User: The target is a DUF2442 domain-containing protein from Bacteroidota: MNTLERTLSIINVSFKDNSTMILDLSNKRSVYIPLNEFPVIAALTSEERGDFEIIDDEYLSFLEIDEIYSLKELIG

The starting binder is a nanobody: QVQLQESGGGLVQAGGSLRLSCTVSGRTRSVKTVGWFRQAAGKGREFVAAMRWRSGTTYHTDSVKGRFTISKDSAKNTMYLQMNSLKPEDTAVYYCAHAYILNPETLEFLVRNWGQGTQVTVSS

Structure prediction before any mutation:
Amino acid sequence: MNTLERTLSIINVSFKDNSTMILDLSNKRSVYIPLNEFPVIAALTSEERGDFEIIDDEYLSFLEIDEIYSLKELIG
Amino acid sequence: QVQLQESGGGLVQAGGSLRLSCTVSGRTRSVKTVGWFRQAAGKGREFVAAMRWRSGTTYHTDSVKGRFTISKDSAKNTMYLQMNSLKPEDTAVYYCAHAYILNPETLEFLVRNWGQGTQVTVSS
């Protein structure tokens, strides 16, 4: 049975000052996430953090990281 | 884009062995996990085994643990599934898949793309 709830989506990801990850969401809001909450992402260089993919509007994947991150995991 | 080509399927008697191959080509730098799924006639695809491409960490569903071994040859960009002690219930089309691991403890995967499949038939 499919859920009737609206699906929140990742529209864009950006980074500020090597300290903050910004998620732009489909509800027109942005979430500011301290990078130190995600040590593996924080350990990437700025160039590596820019090499990402949004998968199925719900997952964030970085080329240099094996794990992918769900929106739920990111905004918690 | 990642392309997957399976080979090595065939007919074998129960108790026998087969080795499946999956050659990975295309944008291979982006490959995270490659694995094997199987589909018996009239059923959905089910997880069999997978490997994290860079680290070599492997995962197996309970029903094949101890009988199937996944490995790779990095020089050939080829993953193998060695299937020993085969049973009639292992009969299926086996698909190579490029996937992301969502939960390694529950063996949940997000499959990005599939190979064409190779038939394995185990006779009694």
């Amino acid at each position: 049975m499919n859920t009737l709830e609206r699906t929140l989506s990742i529209i864009n990801v950006s980074f500020k000052d090597n300290s903050t990850m910004i998620l732009d969401l489909s509800n027109k809001r942005s979430v500011y996430i301290p990078l130190n909450e995600f040590p593996v992402i924080a350990a990437l260089t700025s160039e590596e953090r820019g090499d990402f993919e949004i998968i199925d509007d719900e997952y964030l994947s970085f080329l240099e990281i094996d794990e992918i991150y769900s929106l739920k995991e990111l905004i918690g | 884009q990642v392309q997957l080509q399976e080979s090595g399927g065939g007919l074998v008697q129960a108790g026998g062995s087969l080795r499946l191959s999956c050659t990975v080509s295309g944008r291979t730098r982006s490959v995270k996990t490659v694995g094997w799924f199987r589909q018996a006639a009239g059923k959905g695809r089910e997880f069999v085994a997978a490997m994290r491409w860079r680290s070599g960490t492997t995962y197996h569903t309970d029903s094949v643990k101890g009988r199937f071994t996944i490995s790779k040859d990095s020089a050939k960009n080829t993953m193998y599934l060695q299937m020993n002690s085969l049973k009639p219930e292992d009969t299926a089309v086996y698909y190579c898949a490029h996937a992301y691991i969502l939960n390694p403890e529950t063996l949940e995967f997000l499959v990005r793309n599939w190979g064409q499949g190779t038939q394995v038939t185990v006779s009694s």

Where do they meet?

Expert: All structures and outcomes here are computed, not measured. Numbering is sequential along each chain, with no antibody scheme. The nanobody's CDR3 covers a hydrophobic patch on the target's strands, formed by Ile55, Tyr59 and Ile68, with acidic Glu53 and Asp56 nearby. CDR1 and CDR2 meet the target's loop from Leu63 to Asp66.

User: What does the swap Phe109Leu do in the binder's CDR3?

Expert: Predicted binding is about the same. Neither side chain makes steady contact with the target, so the parent sequence stays.

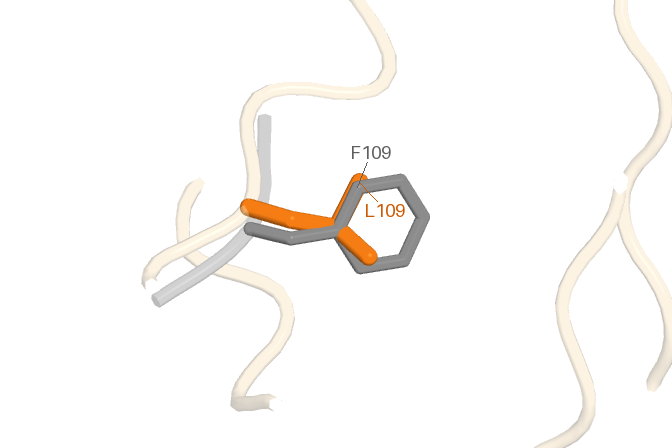
Phe109Leu, with the old side chain gray and the new one orange; target residues, blue in these close-ups, are too distant to appear. Dashes in these pictures mark polar contacts in a single prediction; the discussion ignores those that don't recur across predictions.

User: And Arg112Pro, also in CDR3?

Expert: It comes out level and isn't kept. Proline still touches the target's Ile55 but gives up salt bridges to Glu53 and Asp56. The binder's Arg27 gains bridges to the target's Asp51 and Glu53, which may compensate.

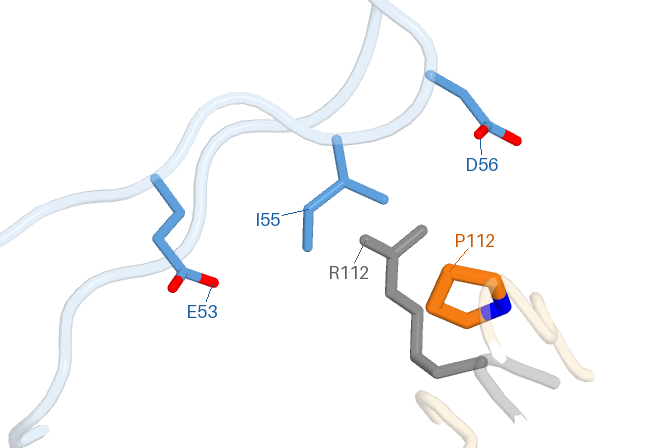
Arg112Pro beside the target's Glu53, Ile55 and Asp56.

User: What about Lys32Arg in CDR1?

Expert: Predicted binding is weaker. Lysine hydrogen-bonds to the target's backbone at Phe62, Leu63 and Ile65, whereas the mutant has no reliable docked position. Arginine keeps the charge, but its broad, flat tip may not fit where lysine's compact one does.

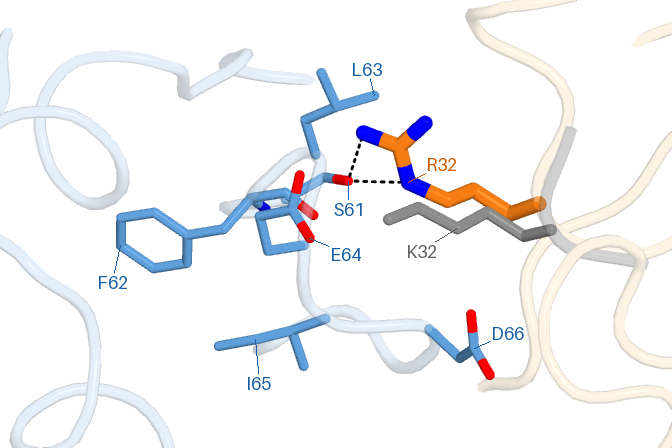
Lys32Arg at the target's stretch from Ser61 to Asp66.

User: Suppose Tyr100Lys, Leu102Trp and Leu110Phe go into CDR3 together.

Expert: That is a large predicted loss. The original residues cover the target's Ile55, Tyr59 and Ile68, and the mutant cannot be placed with confidence. Adding charge and bulk to this hydrophobic patch could be the problem, though no single swap can be blamed.

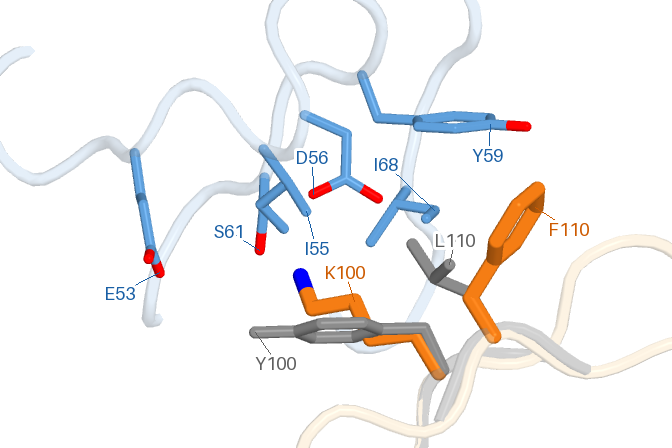
Tyr100Lys and Leu110Phe, overlaid on the parent's pose, near the target's Ile55, Tyr59 and Ile68.

User: How about Ser30Leu and Lys32Arg, with Arg54Gly in CDR2?

Expert: The mutant underperforms in silico, and its placement is uncertain. Ser30 only grazes the target, but Arg54 supplies a backbone hydrogen bond to the target's Leu63 and a salt bridge to Glu64, neither possible for glycine's missing side chain. Lys32Arg already costs something alone, so the other swaps' effects are unclear.

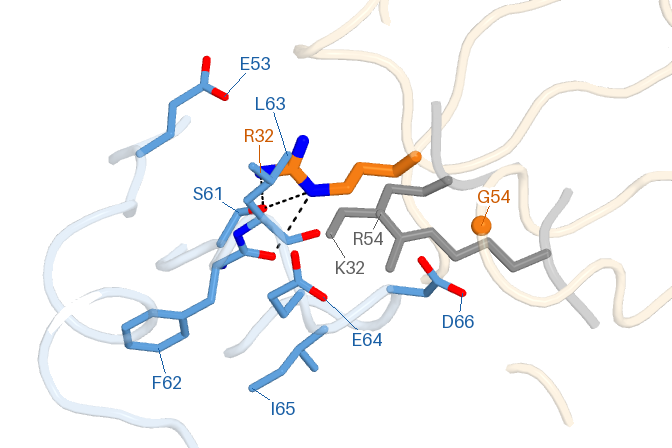
Lys32Arg and Arg54Gly by the target's Phe62, Leu63, Glu64 and Ile65.

User: And Ser30Asn alone?

Expert: The prediction is essentially unchanged. Both small polar residues just brush the target's Leu63. Contacts appear elsewhere, including a backbone hydrogen bond from the binder's Ile101 to the target's Ile68, but the parent sequence stays.

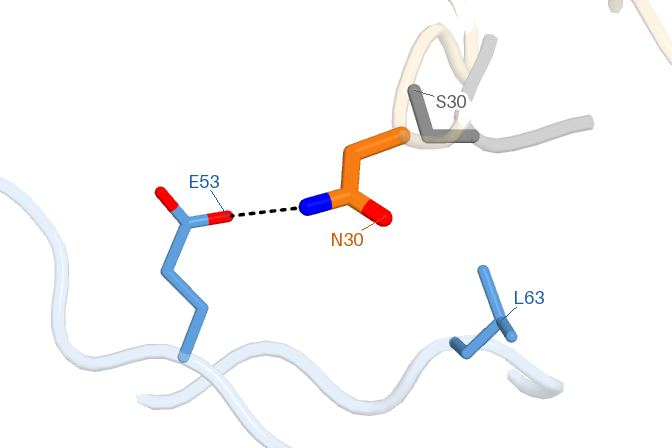
Ser30Asn near the target's Glu53 and Leu63.

User: What happens with Leu110Tyr in CDR3?

Expert: It comes out ahead in the prediction and becomes the parent sequence. Leucine touches only the target's Tyr59, while tyrosine lies against Ile55, Asp56, Tyr59 and Ile68 and hydrogen-bonds to Asp56. A ring with a polar tip seems to suit a hydrophobic patch with an acidic rim. The binder's Lys32 also trades its hydrogen bond with the target's Leu63 for one with Ser61.

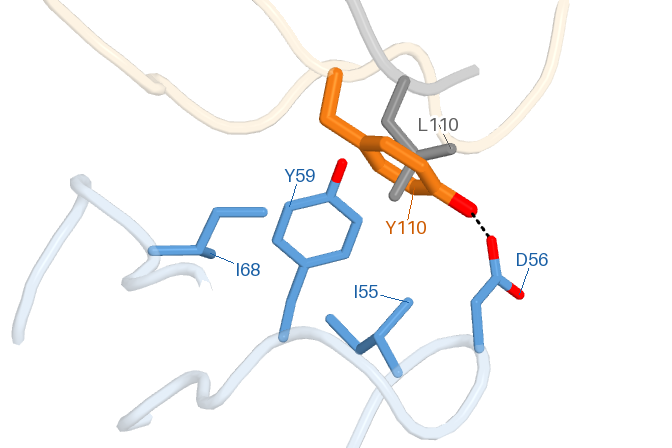
Leu110Tyr with the target's Ile55, Asp56, Tyr59 and Ile68.

User: Next is Asn103Ser, in the same loop.

Expert: There is no clear predicted change. Neither residue engages the target consistently here, and the swap isn't kept.

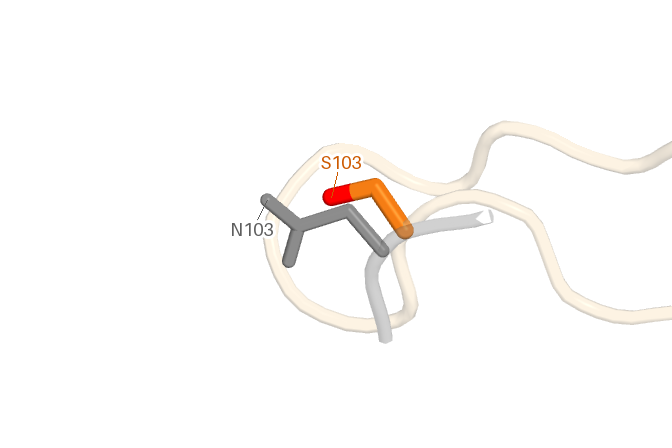
Asn103Ser, with no target residue near enough to draw.

User: What about Ile101His?

Expert: This mutant comes out behind in the prediction. Isoleucine's backbone hydrogen-bonds to the target's backbone at Asp66 and Ile68. Histidine still rests against Glu67 but loses both bonds. Isoleucine's branched side chain favors an extended backbone, which may support that pairing.

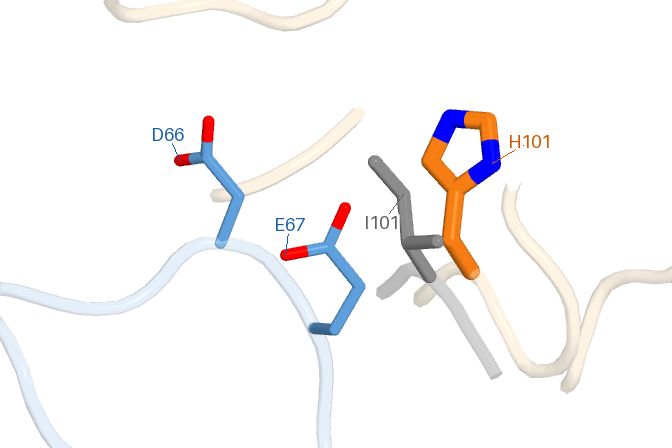
Ile101His beside the target's Asp66 and Glu67.

User: And Arg29Val in CDR1, with Tyr100Thr and Arg112Ile?

Expert: Predicted binding is much weaker, and no dependable pose emerges. Arg29 hardly touches the target, but threonine is probably too short to replace Tyr100 against the target's Ile55 and Ile68, and isoleucine cannot form Arg112's salt bridge to Glu53. Their separate effects are unknown.

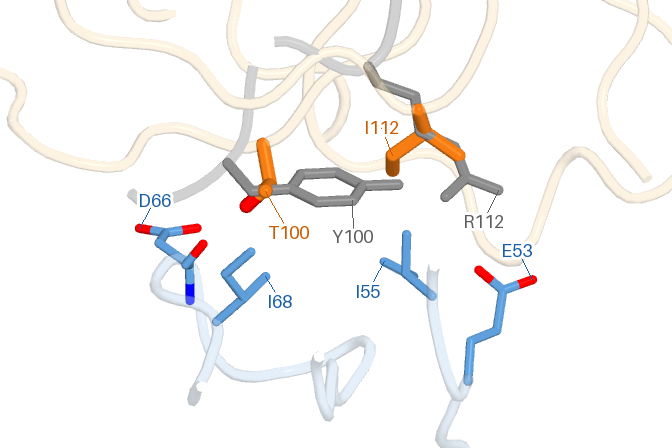
Tyr100Thr and Arg112Ile near the target's Glu53, Ile55 and Ile68.

User: What do Arg29Trp, Leu102Val and Thr106Gly do together?

Expert: They give a predicted gain, and all three enter the parent sequence. The contacts don't explain it: position 29 still skims the target's Leu63, valine meets Tyr59 and Ile68 as leucine does, and position 106 in CDR3 has no steady contact either way.

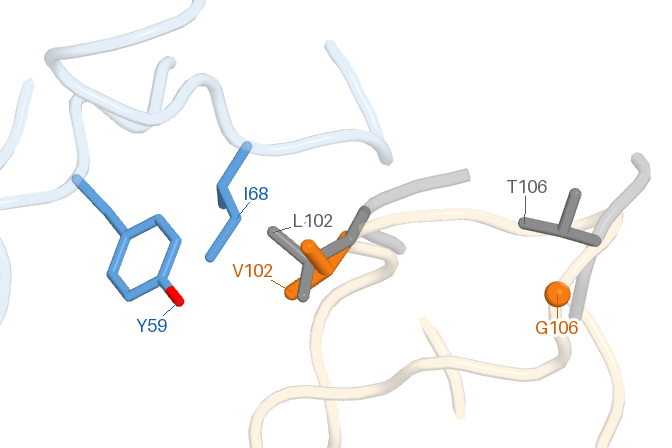
Leu102Val and Thr106Gly, with the target's Tyr59 and Ile68.

User: How does Ile101Met fare?

Expert: It underperforms in silico. Methionine keeps the contact with the target's Glu67 and the backbone bond to Ile68, but loses the one to Asp66. Like histidine, it lacks branching next to the backbone, so shape may matter more than hydrophobicity alone.

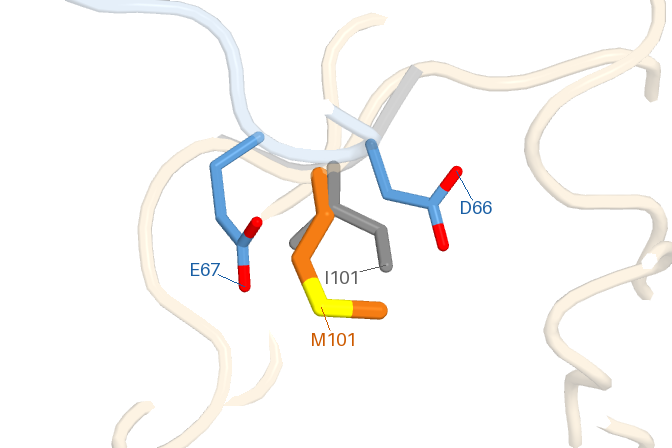
Ile101Met beside the target's Asp66 and Glu67.

User: Now take Trp29Met, Lys32Thr and Arg112His.

Expert: The mutant falls far behind in the prediction, with no trustworthy pose. Trp29 makes little contact, but threonine probably cannot reach Lys32's partners on the target, Ser61, Phe62 and Ile65. Mostly neutral histidine is also a poor substitute for Arg112 opposite Glu53. These effects can't be separated.

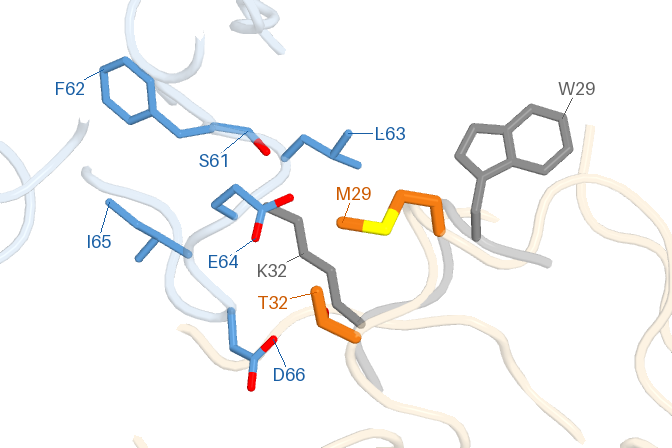
Lys32Thr and Trp29Met, overlaid on the parent's pose, by the target's Ser61 to Asp66.

User: And Val102Ser by itself?

Expert: The predicted loss is large. Valine contacts the target's Tyr59 and Ile68, while serine keeps only Ile68, though the binder's Pro104 now touches Glu67. Since both leucine and valine span that pair, the position appears to need a nonpolar side chain bridging them.

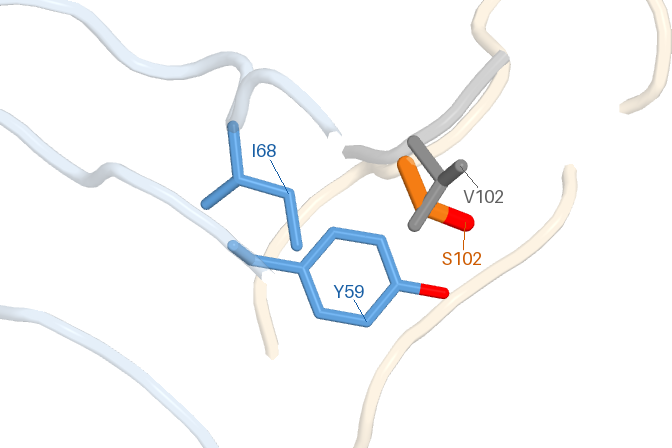
Val102Ser facing the target's Tyr59 and Ile68.

User: What about Tyr100Asp, Ile101Asp and Tyr110Phe?

Expert: Predicted binding is far weaker, and the docking is unreliable. The aspartates replace residues that lie against the target's Ile55, Ile68 and Glu67, plausibly bringing repulsion from this acidic surface. Phenylalanine also lacks the hydroxyl for bonding to Asp56. Any of these could contribute.

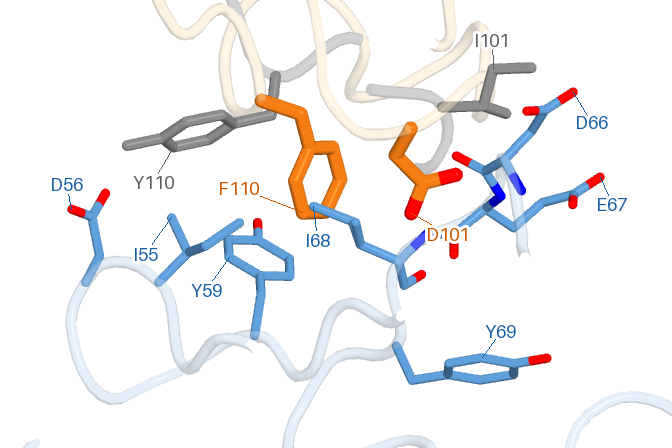
Tyr110Phe and Ile101Asp, overlaid on the parent's pose, near the target's Asp56, Tyr59, Asp66 and Glu67.

User: And Lys32Thr with Tyr100Leu and Tyr110Lys?

Expert: This mutant underperforms badly in silico and finds no convincing position. It removes the lysine that bonds to the target's loop and both rings covering Ile55 and Ile68, so both parts of the interface probably suffer.

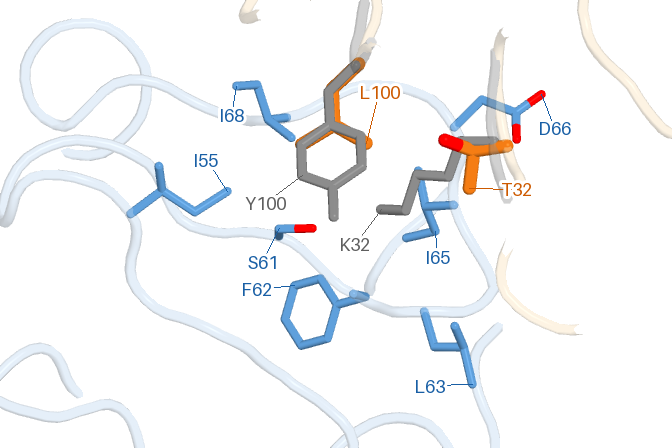
Lys32Thr and Tyr100Leu, overlaid on the parent's pose, near the target's Ile55, Phe62, Ile65 and Ile68.

User: How do Lys32Met, Arg54Ala and Tyr110Val compare?

Expert: Together they are a predicted loss. Methionine merely grazes the target's Asp66, without lysine's hydrogen bonds, and alanine loses Arg54's links to Leu63 and Asp66. Valine stays on the hydrophobic patch but lets go of Asp56. The binder shifts, and its new contacts through Arg27 and Thr33 apparently don't compensate.

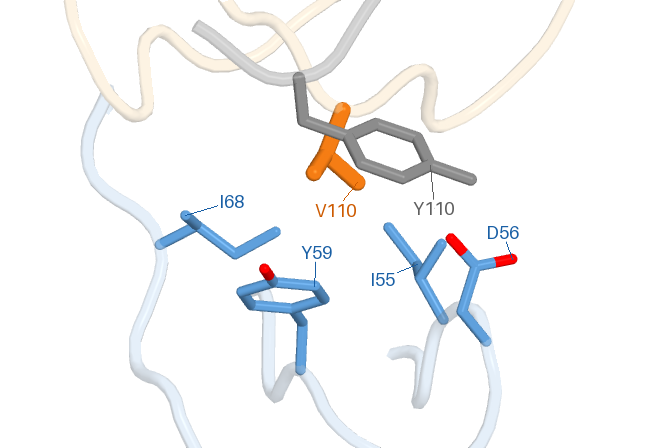
Tyr110Val with the target's Ile55, Asp56, Tyr59 and Ile68.

User: What about Tyr100Phe, Ile101Val and Tyr110Leu?

Expert: They come out far behind in the prediction. Phenylalanine still covers the target's Ile55 and Ile68, but Val101 loses the backbone pairing and Leu110 loses Ile55 and Asp56. The binder's Arg52 and Arg54 also lose salt bridges to the target's Asp66. Undoing Leu110Tyr likely contributes, and valine's branching doesn't preserve the pairing in this combination.

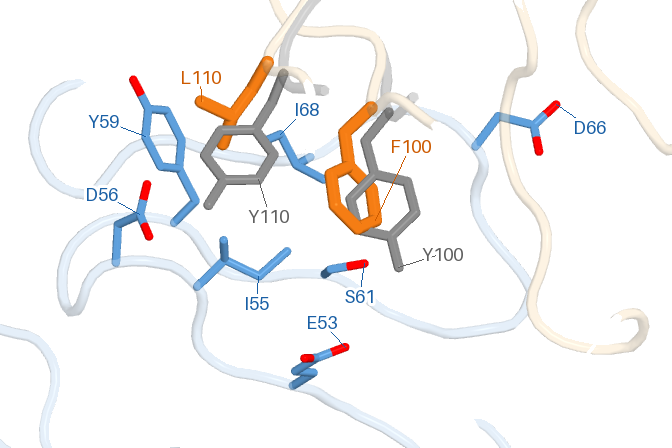
Tyr110Leu and Tyr100Phe near the target's Ile55, Asp56, Tyr59 and Ile68.

User: And Asn103Ser on the current parent sequence?

Expert: It outperforms the parent sequence in silico and is kept. Where asparagine has no steady contact, serine nestles against the target's Glu67 and Tyr69, pairs backbones with Ile68 and hydrogen-bonds to Glu73 on a helix. The same swap is neutral before Arg29Trp, Leu102Val and Thr106Gly, so those may let the loop settle differently.

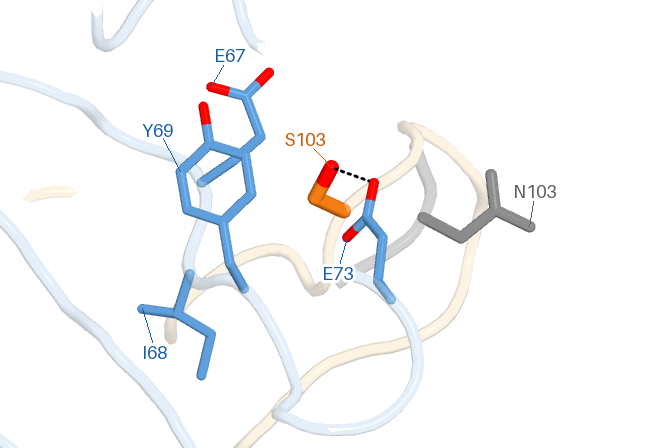
Asn103Ser, with the old binder overlaid on the new pose, beside the target's Glu67, Ile68, Tyr69 and Glu73.

User: Which design is best overall?

Expert: That last mutant, which carries Arg29Trp, Leu102Val, Asn103Ser, Thr106Gly and Leu110Tyr. Its predicted binding is far stronger than the starting nanobody's, and its interface is modelled with confidence.

Its sequence is: QVQLQESGGGLVQAGGSLRLSCTVSGRTWSVKTVGWFRQAAGKGREFVAAMRWRSGTTYHTDSVKGRFTISKDSAKNTMYLQMNSLKPEDTAVYYCAHAYIVSPEGLEFYVRNWGQGTQVTVSS

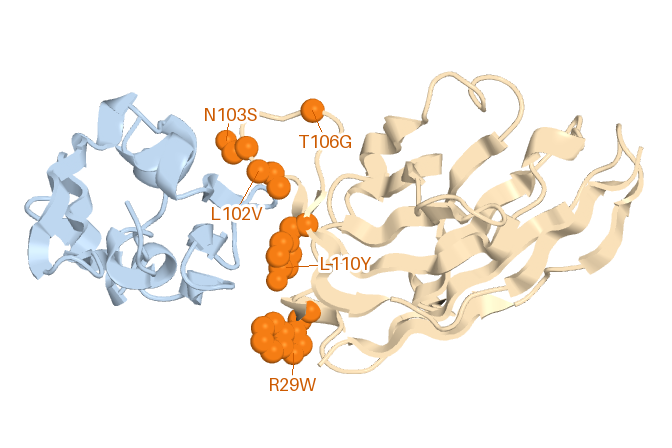
The final complex, with the target pale blue, the binder pale orange and side chains that differ from the start as orange spheres.

User: So what does this target want from a binder?

Expert: The predictions favor covering the target's Ile55, Tyr59 and Ile68 with nonpolar surface. In the binder, that means valine or leucine at 102, a tyrosine at 110 that also bonds to the target's Asp56, and probably a ring at 100, a position only changed in combinations. They also favor backbone pairing with the target's Ile68 through Ile101 and, in the final loop, Ser103, which reaches the target's Glu73.

At the target's acidic loop, they favor the binder's Lys32 for backbone hydrogen bonds, with Arg52 and Arg54 supplying salt bridges to Glu64, Asp66 and Glu67. Binder positions 30, 109 and 112 each tolerate the single swap tried.

The predictions argue against replacing Lys32, even with arginine, putting histidine or methionine at 101, or shrinking 102 to polar serine. Less certainly, they disfavor charged residues over the hydrophobic patch and added acids facing this already acidic site.